Designing an antibody against a bacterial SoFic-like protein

An aspartate, set between an arginine and a glutamate on a helix, stands out in the site that this antibody faces. It belongs to the target, a bacterial adenylyltransferase SoFic-like C-terminal domain-containing protein, of which the sequence here may be just one domain. Every structure and binding effect described below is predicted by computation, not measured.

Target sequence: MLEGISQTAQQTIDLIGQIRELMQHTKHRMRDECPKIYRQELLNNLFNHPYTKIEFVMEDLAVSRITATKYLDELASIGLLDKTKVGRSNFYINTPLMALFLERA

Starting antibody Fv: VH: EVKLQQSGAELVKPGASVKLSCTASGFTFRNSSIHWVKQRPGQGLEWIGRINPVSRDAKYDPKFQGKATITVDMYSNIAYLRLTSLTSEDTAVYYCGRTGIYYPLDLWGAGTTVTVSS VL: DIELTQSPSSVPVTLGESVSISCRSSTSLFLGDGNGSLYWFLQRPGQSPQLLIYYASNRFSGVSDRFSGSGSGTDFTLRISRVEAGDFGVYYCLQRFEGLYTFGSGTKLEIK

Modelled complex:
Amino acid sequence: MLEGISQTAQQTIDLIGQIRELMQHTKHRMRDECPKIYRQELLNNLFNHPYTKIEFVMEDLAVSRITATKYLDELASIGLLDKTKVGRSNFYINTPLMALFLERA
Amino acid sequence: EVKLQQSGAELVKPGASVKLSCTASGFTFRNSSIHWVKQRPGQGLEWIGRINPVSRDAKYDPKFQGKATITVDMYSNIAYLRLTSLTSEDTAVYYCGRTGIYYPLDLWGAGTTVTVSS
Amino acid sequence: DIELTQSPSSVPVTLGESVSISCRSSTSLFLGDGNGSLYWFLQRPGQSPQLLIYYASNRFSGVSDRFSGSGSGTDFTLRISRVEAGDFGVYYCLQRFEGLYTFGSGTKLEIK
Repeated sequence: MLEGISQTAQQTIDLIGQIRELMQHTKHRMRDECPKIYRQELLNNLFNHPYTKIEFVMEDLAVSRITATKYLDELASIGLLDKTKVGRSNFYINTPLMALFLERA
Repeated sequence: EVKLQQSGAELVKPGASVKLSCTASGFTFRNSSIHWVKQRPGQGLEWIGRINPVSRDAKYDPKFQGKATITVDMYSNIAYLRLTSLTSEDTAVYYCGRTGIYYPLDLWGAGTTVTVSS
Repeated sequence: DIELTQSPSSVPVTLGESVSISCRSSTSLFLGDGNGSLYWFLQRPGQSPQLLIYYASNRFSGVSDRFSGSGSGTDFTLRISRVEAGDFGVYYCLQRFEGLYTFGSGTKLEIK
């Protein structure tokens, strides 16, 4: 009983550490390859969920649809996001973050 | 077993064009950028450019603008480098490399030798 | 346009000695948190280059702790302790600030 609870707690600690490491790499990658669009709010948006979309960026950053689209398309162009169409909507998948959650679930 | 497999050596004449290929095995390059690097005999590494497979946007070092074209076939996991108007200056080994989320150029192909000779 | 100047161009070294290799950037490569847009590669004779150091000072997976990188602005150093036979080859620094990659000119490490 206590061993099962301890294993779950350790798995959660490991996941949090992996997410923090991924976020740090993503931050430095953005500051490195696309410093002109880097904002802390954009980085935070990419990690709120394992996906994002233009409307989320517009709200979180208080920018136009054109600007939000430019930001997300640039991040996709350097490989940080996977732009995927689901129905009529474009979603931008943070694929390594999604993978961390799916391995956990 | 993650690797980049490059096409074989090329012997070509001045003025011709050549197209080199780089095939990803053990991963898809959907979340990677594929880079091309030139190395002339006895000389250093020169970055040519890269392509991101989803957007298909390519970026080049200015001195390769007009010389090199990088393309990708995402379904087959193959990236290509096309070199035009070949001269003796284009005689080199051409490497492909991968930049993923974490590290730049953490995986390299074995290189393709191009020899431009009359 | 960011230039990387490596020095020396060649350095003869006896096995077991330590050596330092320099890379200087024309522009600050500072990324914050003690990191820089500066990466070190080794190309052994007849082989493809391999990544050694990322973000100026972090060792890539499987790289011996005999390799250490430092710097975070314009001046960067790779130190190799107790040089072994597998360490000979050409060392390149790389920057990728703003998405254009540039290699340094290379430093050849050779047997004295």

The prefixes H: and L: mark the antibody's heavy and light chains, and residues without a prefix belong to the target. Numbering runs sequentially along each chain. Each mutant is made from, and compared with, the best design so far, called the parent.

In the starting model, the light chain's CDR-L1 and CDR-L3 loops gather around that aspartate, D32. CDR-H3 lies against H25, R29, L80 and P96, while the other heavy-chain loops reach S77, D82 and T95.

1. What happens with H:R30T/H:Y103D, in CDR-H1 and CDR-H3? Result: a large predicted loss. In the parent, H:R30 forms a salt bridge with D82, and the ring of H:Y103 rests against H25. Threonine is short and uncharged, so it cannot rebuild that bridge, and aspartate offers little surface to a histidine ring. The mutant cannot be placed reliably on the target, and either substitution could be responsible. The starting design remains the parent.

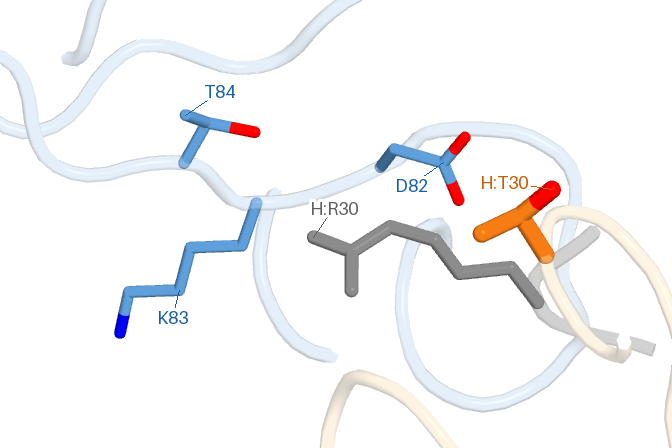
H:R30T beside target D82, K83 and T84, with the old side chain gray, the new one orange and target residues blue, as in all the close-ups. Only one of the repeated predictions is pictured each time, with dashes for its possible hydrogen bonds; the discussion ignores those that don't recur across predictions.

2. How does H:Y103R/L:F97L, which alters both CDR3 loops, compare? Result: it is expected to be a much weaker binder, and is dropped. Besides the tyrosine against H25, the pair replaces L:F97, which leans on P35 and hydrogen-bonds to D32 through its backbone. No dependable complex emerges, so the new contacts are unknown. An arginine may be unwelcome near a helix that already carries K27 and R29, but its effect cannot be separated from the leucine's.

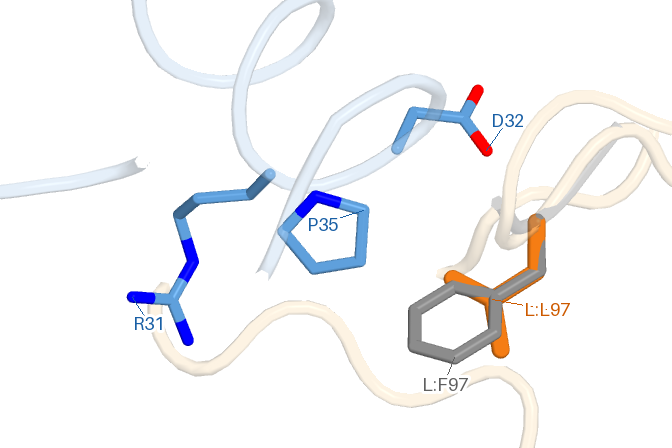
L:F97L near target R31, D32 and P35, with the mutant laid onto the parent's pose.

3. What of H:Y103Q together with L:N35H in CDR-L1? Result: the pair is predicted to be severely damaging, and the parent stands. L:N35 only grazes H28, whereas H:Y103 has a substantial contact with H25 to lose. Once more the model settles on no trustworthy arrangement. Acidic, basic and neutral polar replacements for H:Y103 have now all fared badly, which suggests that the aromatic ring matters here, although each came with a second substitution.

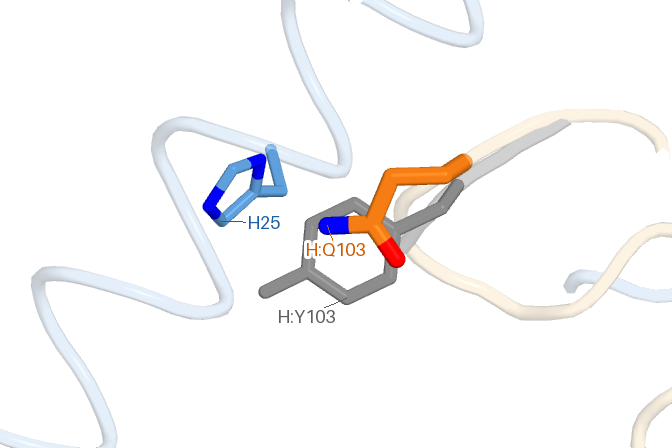
H:Y103Q next to target H25.

4. What do two arginines in CDR-L1, L:L31R/L:S37R, do? Result: they are expected to hurt badly, and are not kept. L:L31 lies against R31 and D32, with a backbone hydrogen bond to R31, and the small L:S37 hydrogen-bonds to D32. Arginine can pair with aspartate, but this loop also faces the basic K27 and R31. Repulsion or crowding is a plausible cause, though the mutant's position is too uncertain to show either.

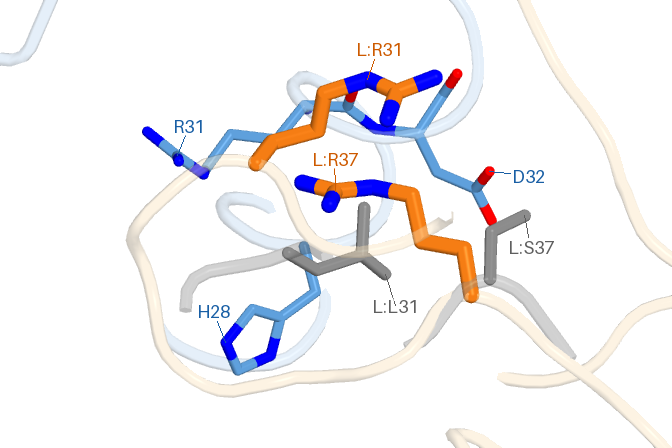
L:L31R and L:S37R near target H28, R31 and D32, with the mutant laid onto the parent's pose.

5. How does the light chain respond to L:L31Y/L:F97L? Result: the pair is predicted to be tolerated, with no real change, so the parent stays. The tyrosine gives up the contacts with R31 but lies against D32 and hydrogen-bonds to it. L:L97 only brushes D32, and both it and neighboring L:E98 lose their hold on P35. Gains and losses may simply cancel. Since L:F97L is acceptable in this company, suspicion for mutant 2 falls more on H:Y103R.

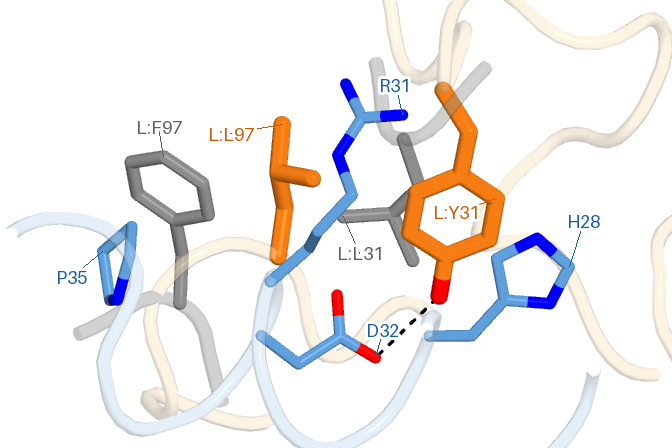
L:L31Y and L:F97L among target H28, R31, D32 and P35.

6. What follows from H:R30W/H:S55Y, which puts aromatic rings in CDR-H1 and CDR-H2? Result: a far weaker binder is expected, and the mutant is set aside. Tryptophan cannot keep the salt bridge from H:R30 to D82, and tyrosine needs much more room than H:S55 occupies against S77. No credible bound structure is obtained. Both mutants lacking H:R30 have done poorly, which fits a useful salt bridge without proving it.

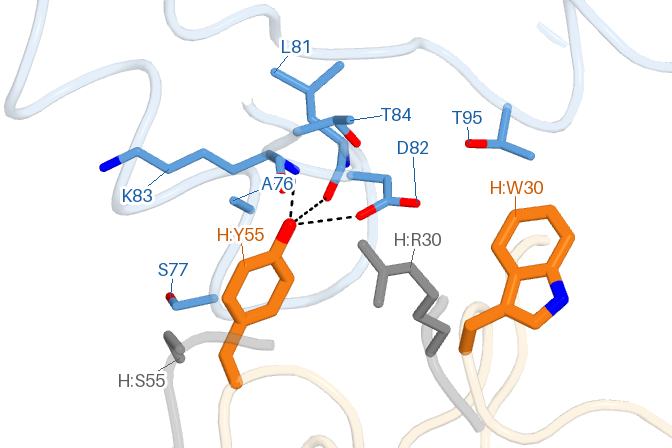
H:S55Y and H:R30W near target A76, S77, L81, D82, K83, T84 and T95.

7. What is the effect of H:I101L/L:F97L, a leucine in each CDR3 loop? Result: this mutant is expected to be a stronger binder, and becomes the parent. H:I101 sat against the hydrophobic L80 and P96, while H:L101 touches these, H25 and R29 only lightly. L:L97 trades the phenylalanine's contacts with D32 and P35 for a faint one with R31. Those local changes do not explain a gain, but the whole antibody shifts. H:S33 now hydrogen-bonds to E33, H:R50 forms a salt bridge with it, and H:V54 takes over from H:S55 against S77. The hydrogen bonds from L:L31 to R31 and from L:S37 to D32 are lost. The new seating probably supplies the benefit, and neither leucine can be credited alone.

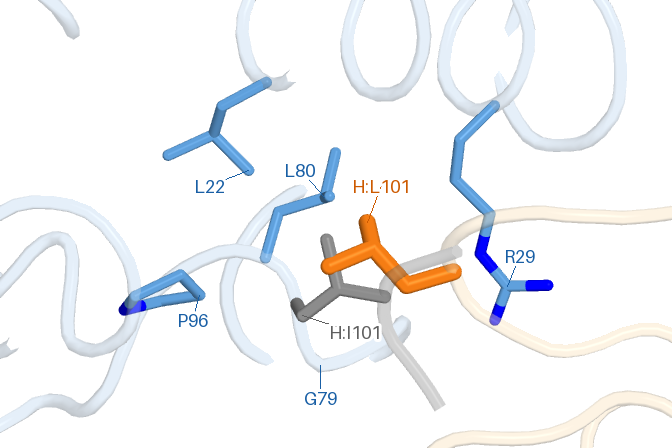
H:I101L among target L22, R29, G79, L80 and P96.

8. What does the single substitution L:G34D do in CDR-L1? Result: a predicted gain, and it is carried forward. The glycine had no steady contact with the target. The aspartate forms a salt bridge with K27, hydrogen-bonds to Q24 and H28, and rests against Q24, while L:L31 also comes up against K27. This time the credit belongs to one substitution. A carboxylate seems well suited to this face of the helix, where a positive charge sits among hydrogen-bond donors.

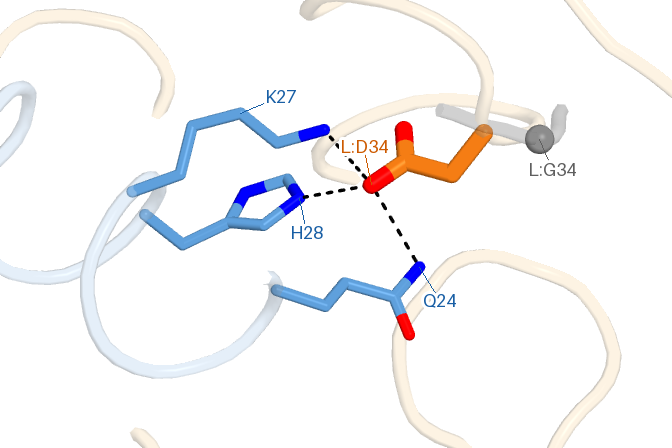
L:G34D facing target Q24, K27 and H28.

9. Where does H:Y102N/L:D34I, in CDR-H3 and CDR-L1, leave the design? Result: it is expected to hurt greatly, and is discarded. Isoleucine still lies against Q24 and H28, but it can make neither the aspartate's hydrogen bonds nor its salt bridge to K27. H:N102 contacts H25 and hydrogen-bonds to it through the backbone, yet no longer reaches L22 as the tyrosine did. L:Y54 also leaves H25, and L:L31 leaves K27. Added contacts from H:N52 to I78 and from H:L101 to P96 apparently cannot make up for the lost charge pairing and hydrophobic cover.

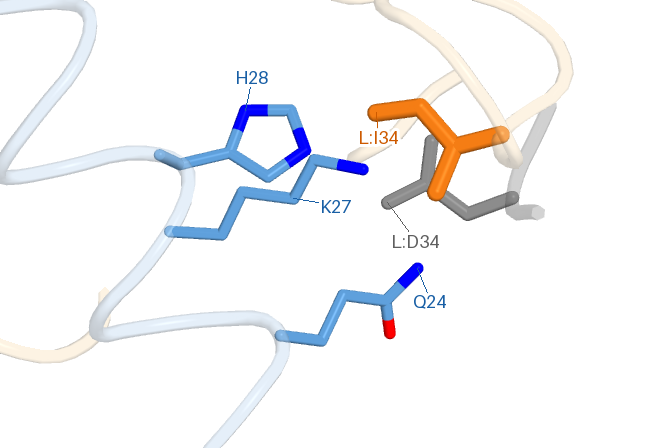
L:D34I facing target Q24, K27 and H28.

10. And H:Y102G/L:L97F, which restores the original residue in CDR-L3? Result: the predicted loss is large, so the parent is unchanged. Glycine removes the ring that covers L22 and H25, and may loosen CDR-H3. The phenylalanine replaces a leucine that only skims R31 and D32, and might fit the shifted antibody less well than it did the original. The complex is too uncertain to inspect. Taken with mutant 9, this hints that H:Y102 is valuable, although neither mutant isolates it.

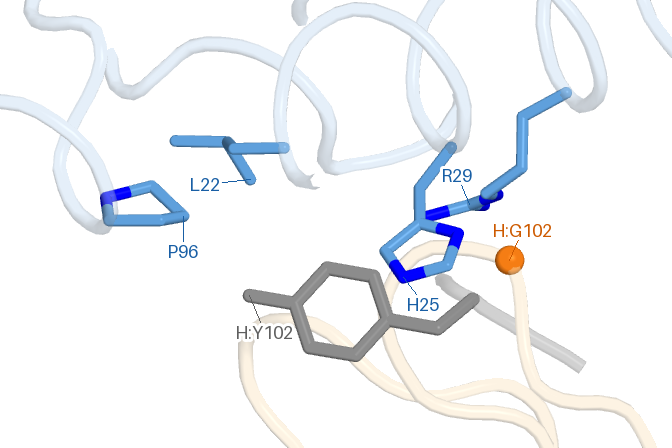
H:Y102G near target L22, H25, R29 and P96.

11. What comes of moving an arginine along CDR-L3 with L:R96H/L:G99R? Result: the pair is predicted to be advantageous, and gives the new parent. L:R96 lay against H28 and D32 and formed a salt bridge with D32. The histidine stays against D32, now through a hydrogen bond. Where L:G99 made only glancing contact with R31 and D32, the arginine stretches over D32 and P35 and hydrogen-bonds to the D32 backbone. In the heavy chain, H:N52 gains contact with I78, including a hydrogen bond to its backbone, and H:T99 meets R29. Meanwhile the H:R50 bridge to E33 goes, as do the contacts of H:Y102 with L22 and H:L101 with G79. A fuller fit around D32 may outweigh these losses, but the credit stays with the pair.

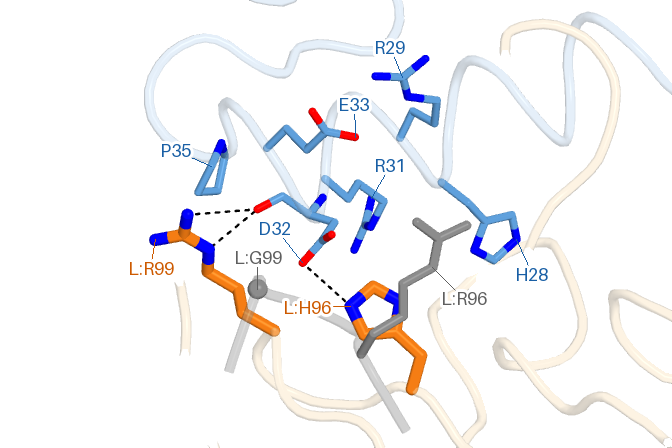
L:R96H and L:G99R among target H28, R29, R31, D32, E33 and P35.

12. How does CDR-L1 take L:L31P/L:S37G? Result: neither a gain nor a loss is predicted, and the parent is retained. By now L:L31 only brushes K27 and R31, and proline makes no lasting contact at all. Glycine gives up the hydrogen bond that L:S37 currently makes to H28, keeping just a light touch. Neither side chain seems essential in this parent. The trouble in mutant 4 may therefore have come from what the arginines added, though that was an earlier design.

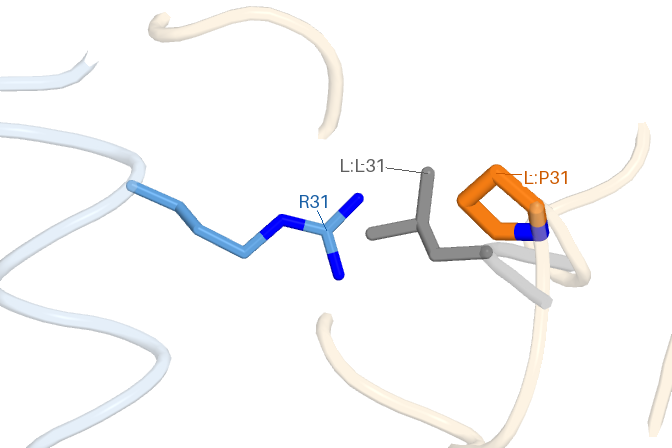
L:L31P near target R31.

13. What does L:Y55M do in CDR-L2? Result: it is predicted to be highly damaging, and the tyrosine stays. L:Y55 spreads across Q24, H25 and H28 and hydrogen-bonds to H25. Methionine still meets both histidines but loses Q24 and the hydrogen bond. The bonds from L:N58 to Q24 and from L:H96 to D32 also disappear, and new contacts of L:Y54 and L:N58 with E21 do not compensate. Hydrophobic bulk alone seems insufficient here, where a flat ring with a polar tip may also steady the surrounding interface.

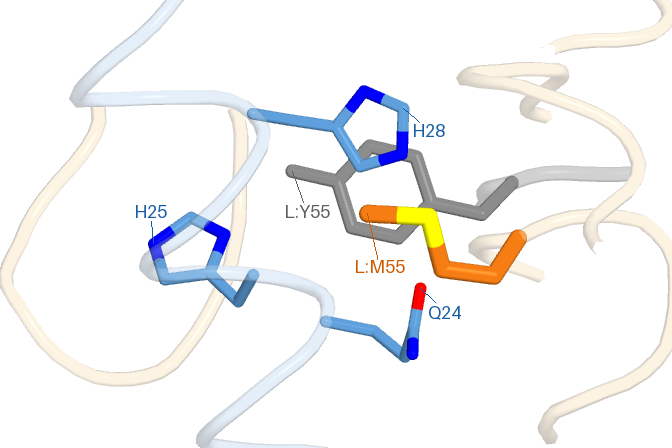
L:Y55M against target Q24, H25 and H28.

14. What about another aspartate in CDR-L1, L:L31D? Result: expected binding is about the same, so the substitution is not adopted. The leucine's slight contacts with K27 and R31 give way to a salt bridge with K27. Why would that add nothing? L:D33 and L:D34 already pair with this lysine, so a further carboxylate may earn no more than it costs in lost hydration and repulsion from its neighbors.

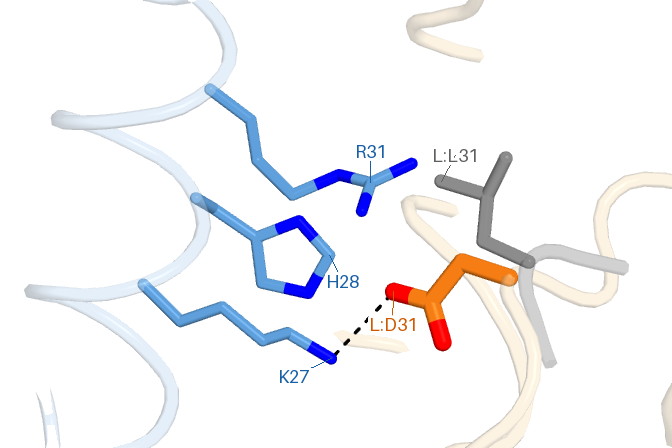
L:L31D near target K27, H28 and R31.

15. How does L:N58L, in CDR-L2, fare? Result: it is predicted to be tolerated without benefit, and the parent is kept. Asparagine hydrogen-bonds to Q24, whereas leucine, which has no polar group to offer, rests against E21. The trade appears even, suggesting that this hydrogen bond at the edge of the site is dispensable.

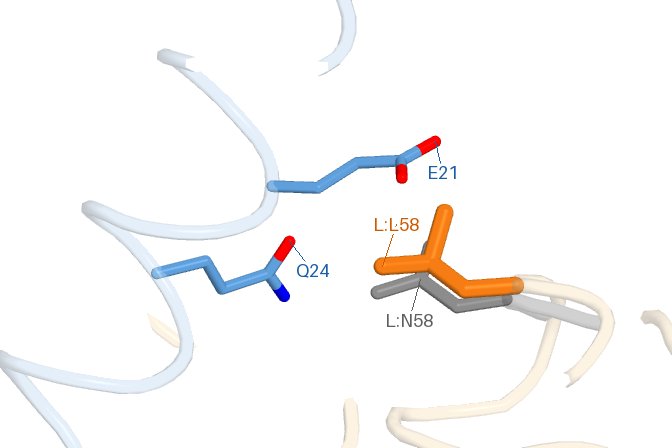
L:N58L beside target E21 and Q24.

The best design overall is mutant 11, which carries H:I101L/L:G34D/L:R96H/L:F97L/L:G99R. It is expected to be a far stronger binder than the starting antibody, and its interface is modelled with confidence.

Final sequence: VH: EVKLQQSGAELVKPGASVKLSCTASGFTFRNSSIHWVKQRPGQGLEWIGRINPVSRDAKYDPKFQGKATITVDMYSNIAYLRLTSLTSEDTAVYYCGRTGLYYPLDLWGAGTTVTVSS VL: DIELTQSPSSVPVTLGESVSISCRSSTSLFLGDDNGSLYWFLQRPGQSPQLLIYYASNRFSGVSDRFSGSGSGTDFTLRISRVEAGDFGVYYCLQHLERLYTFGSGTKLEIK

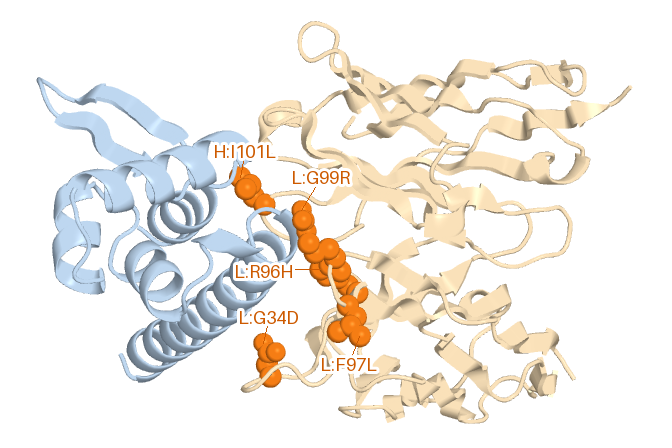
The whole final complex, with the target pale blue, the antibody pale orange and the side chains that differ from the start shown as orange spheres.

So what does this target want from a binder? The predictions favor a close polar fit around D32, supplied in the final model by L:H96, L:R99, L:Y101 and a salt bridge from H:R50, with H:S33 and H:N52 hydrogen-bonding to E33. The best evidence for individual side chains is on the helix from Q24 to H28, where they favor the aspartate L:D34 facing K27 and the tyrosine L:Y55 across Q24, H25 and H28. The hydrophobic L80 and P96 are covered by H:L101, with H:Y102 also against P96, while the backbone of H:G100 bonds to H25 and R29.

The predictions argue against replacing L:Y55 with methionine. Less firmly, because those substitutions came in pairs, they argue against removing H:Y102, H:Y103 or H:R30, making L:D34 hydrophobic, putting a large ring at H:S55, or crowding arginines into CDR-L1. The positions of L:L31 and L:N58 allow some freedom, but adding another acid beside an already paired K27 brings no predicted gain.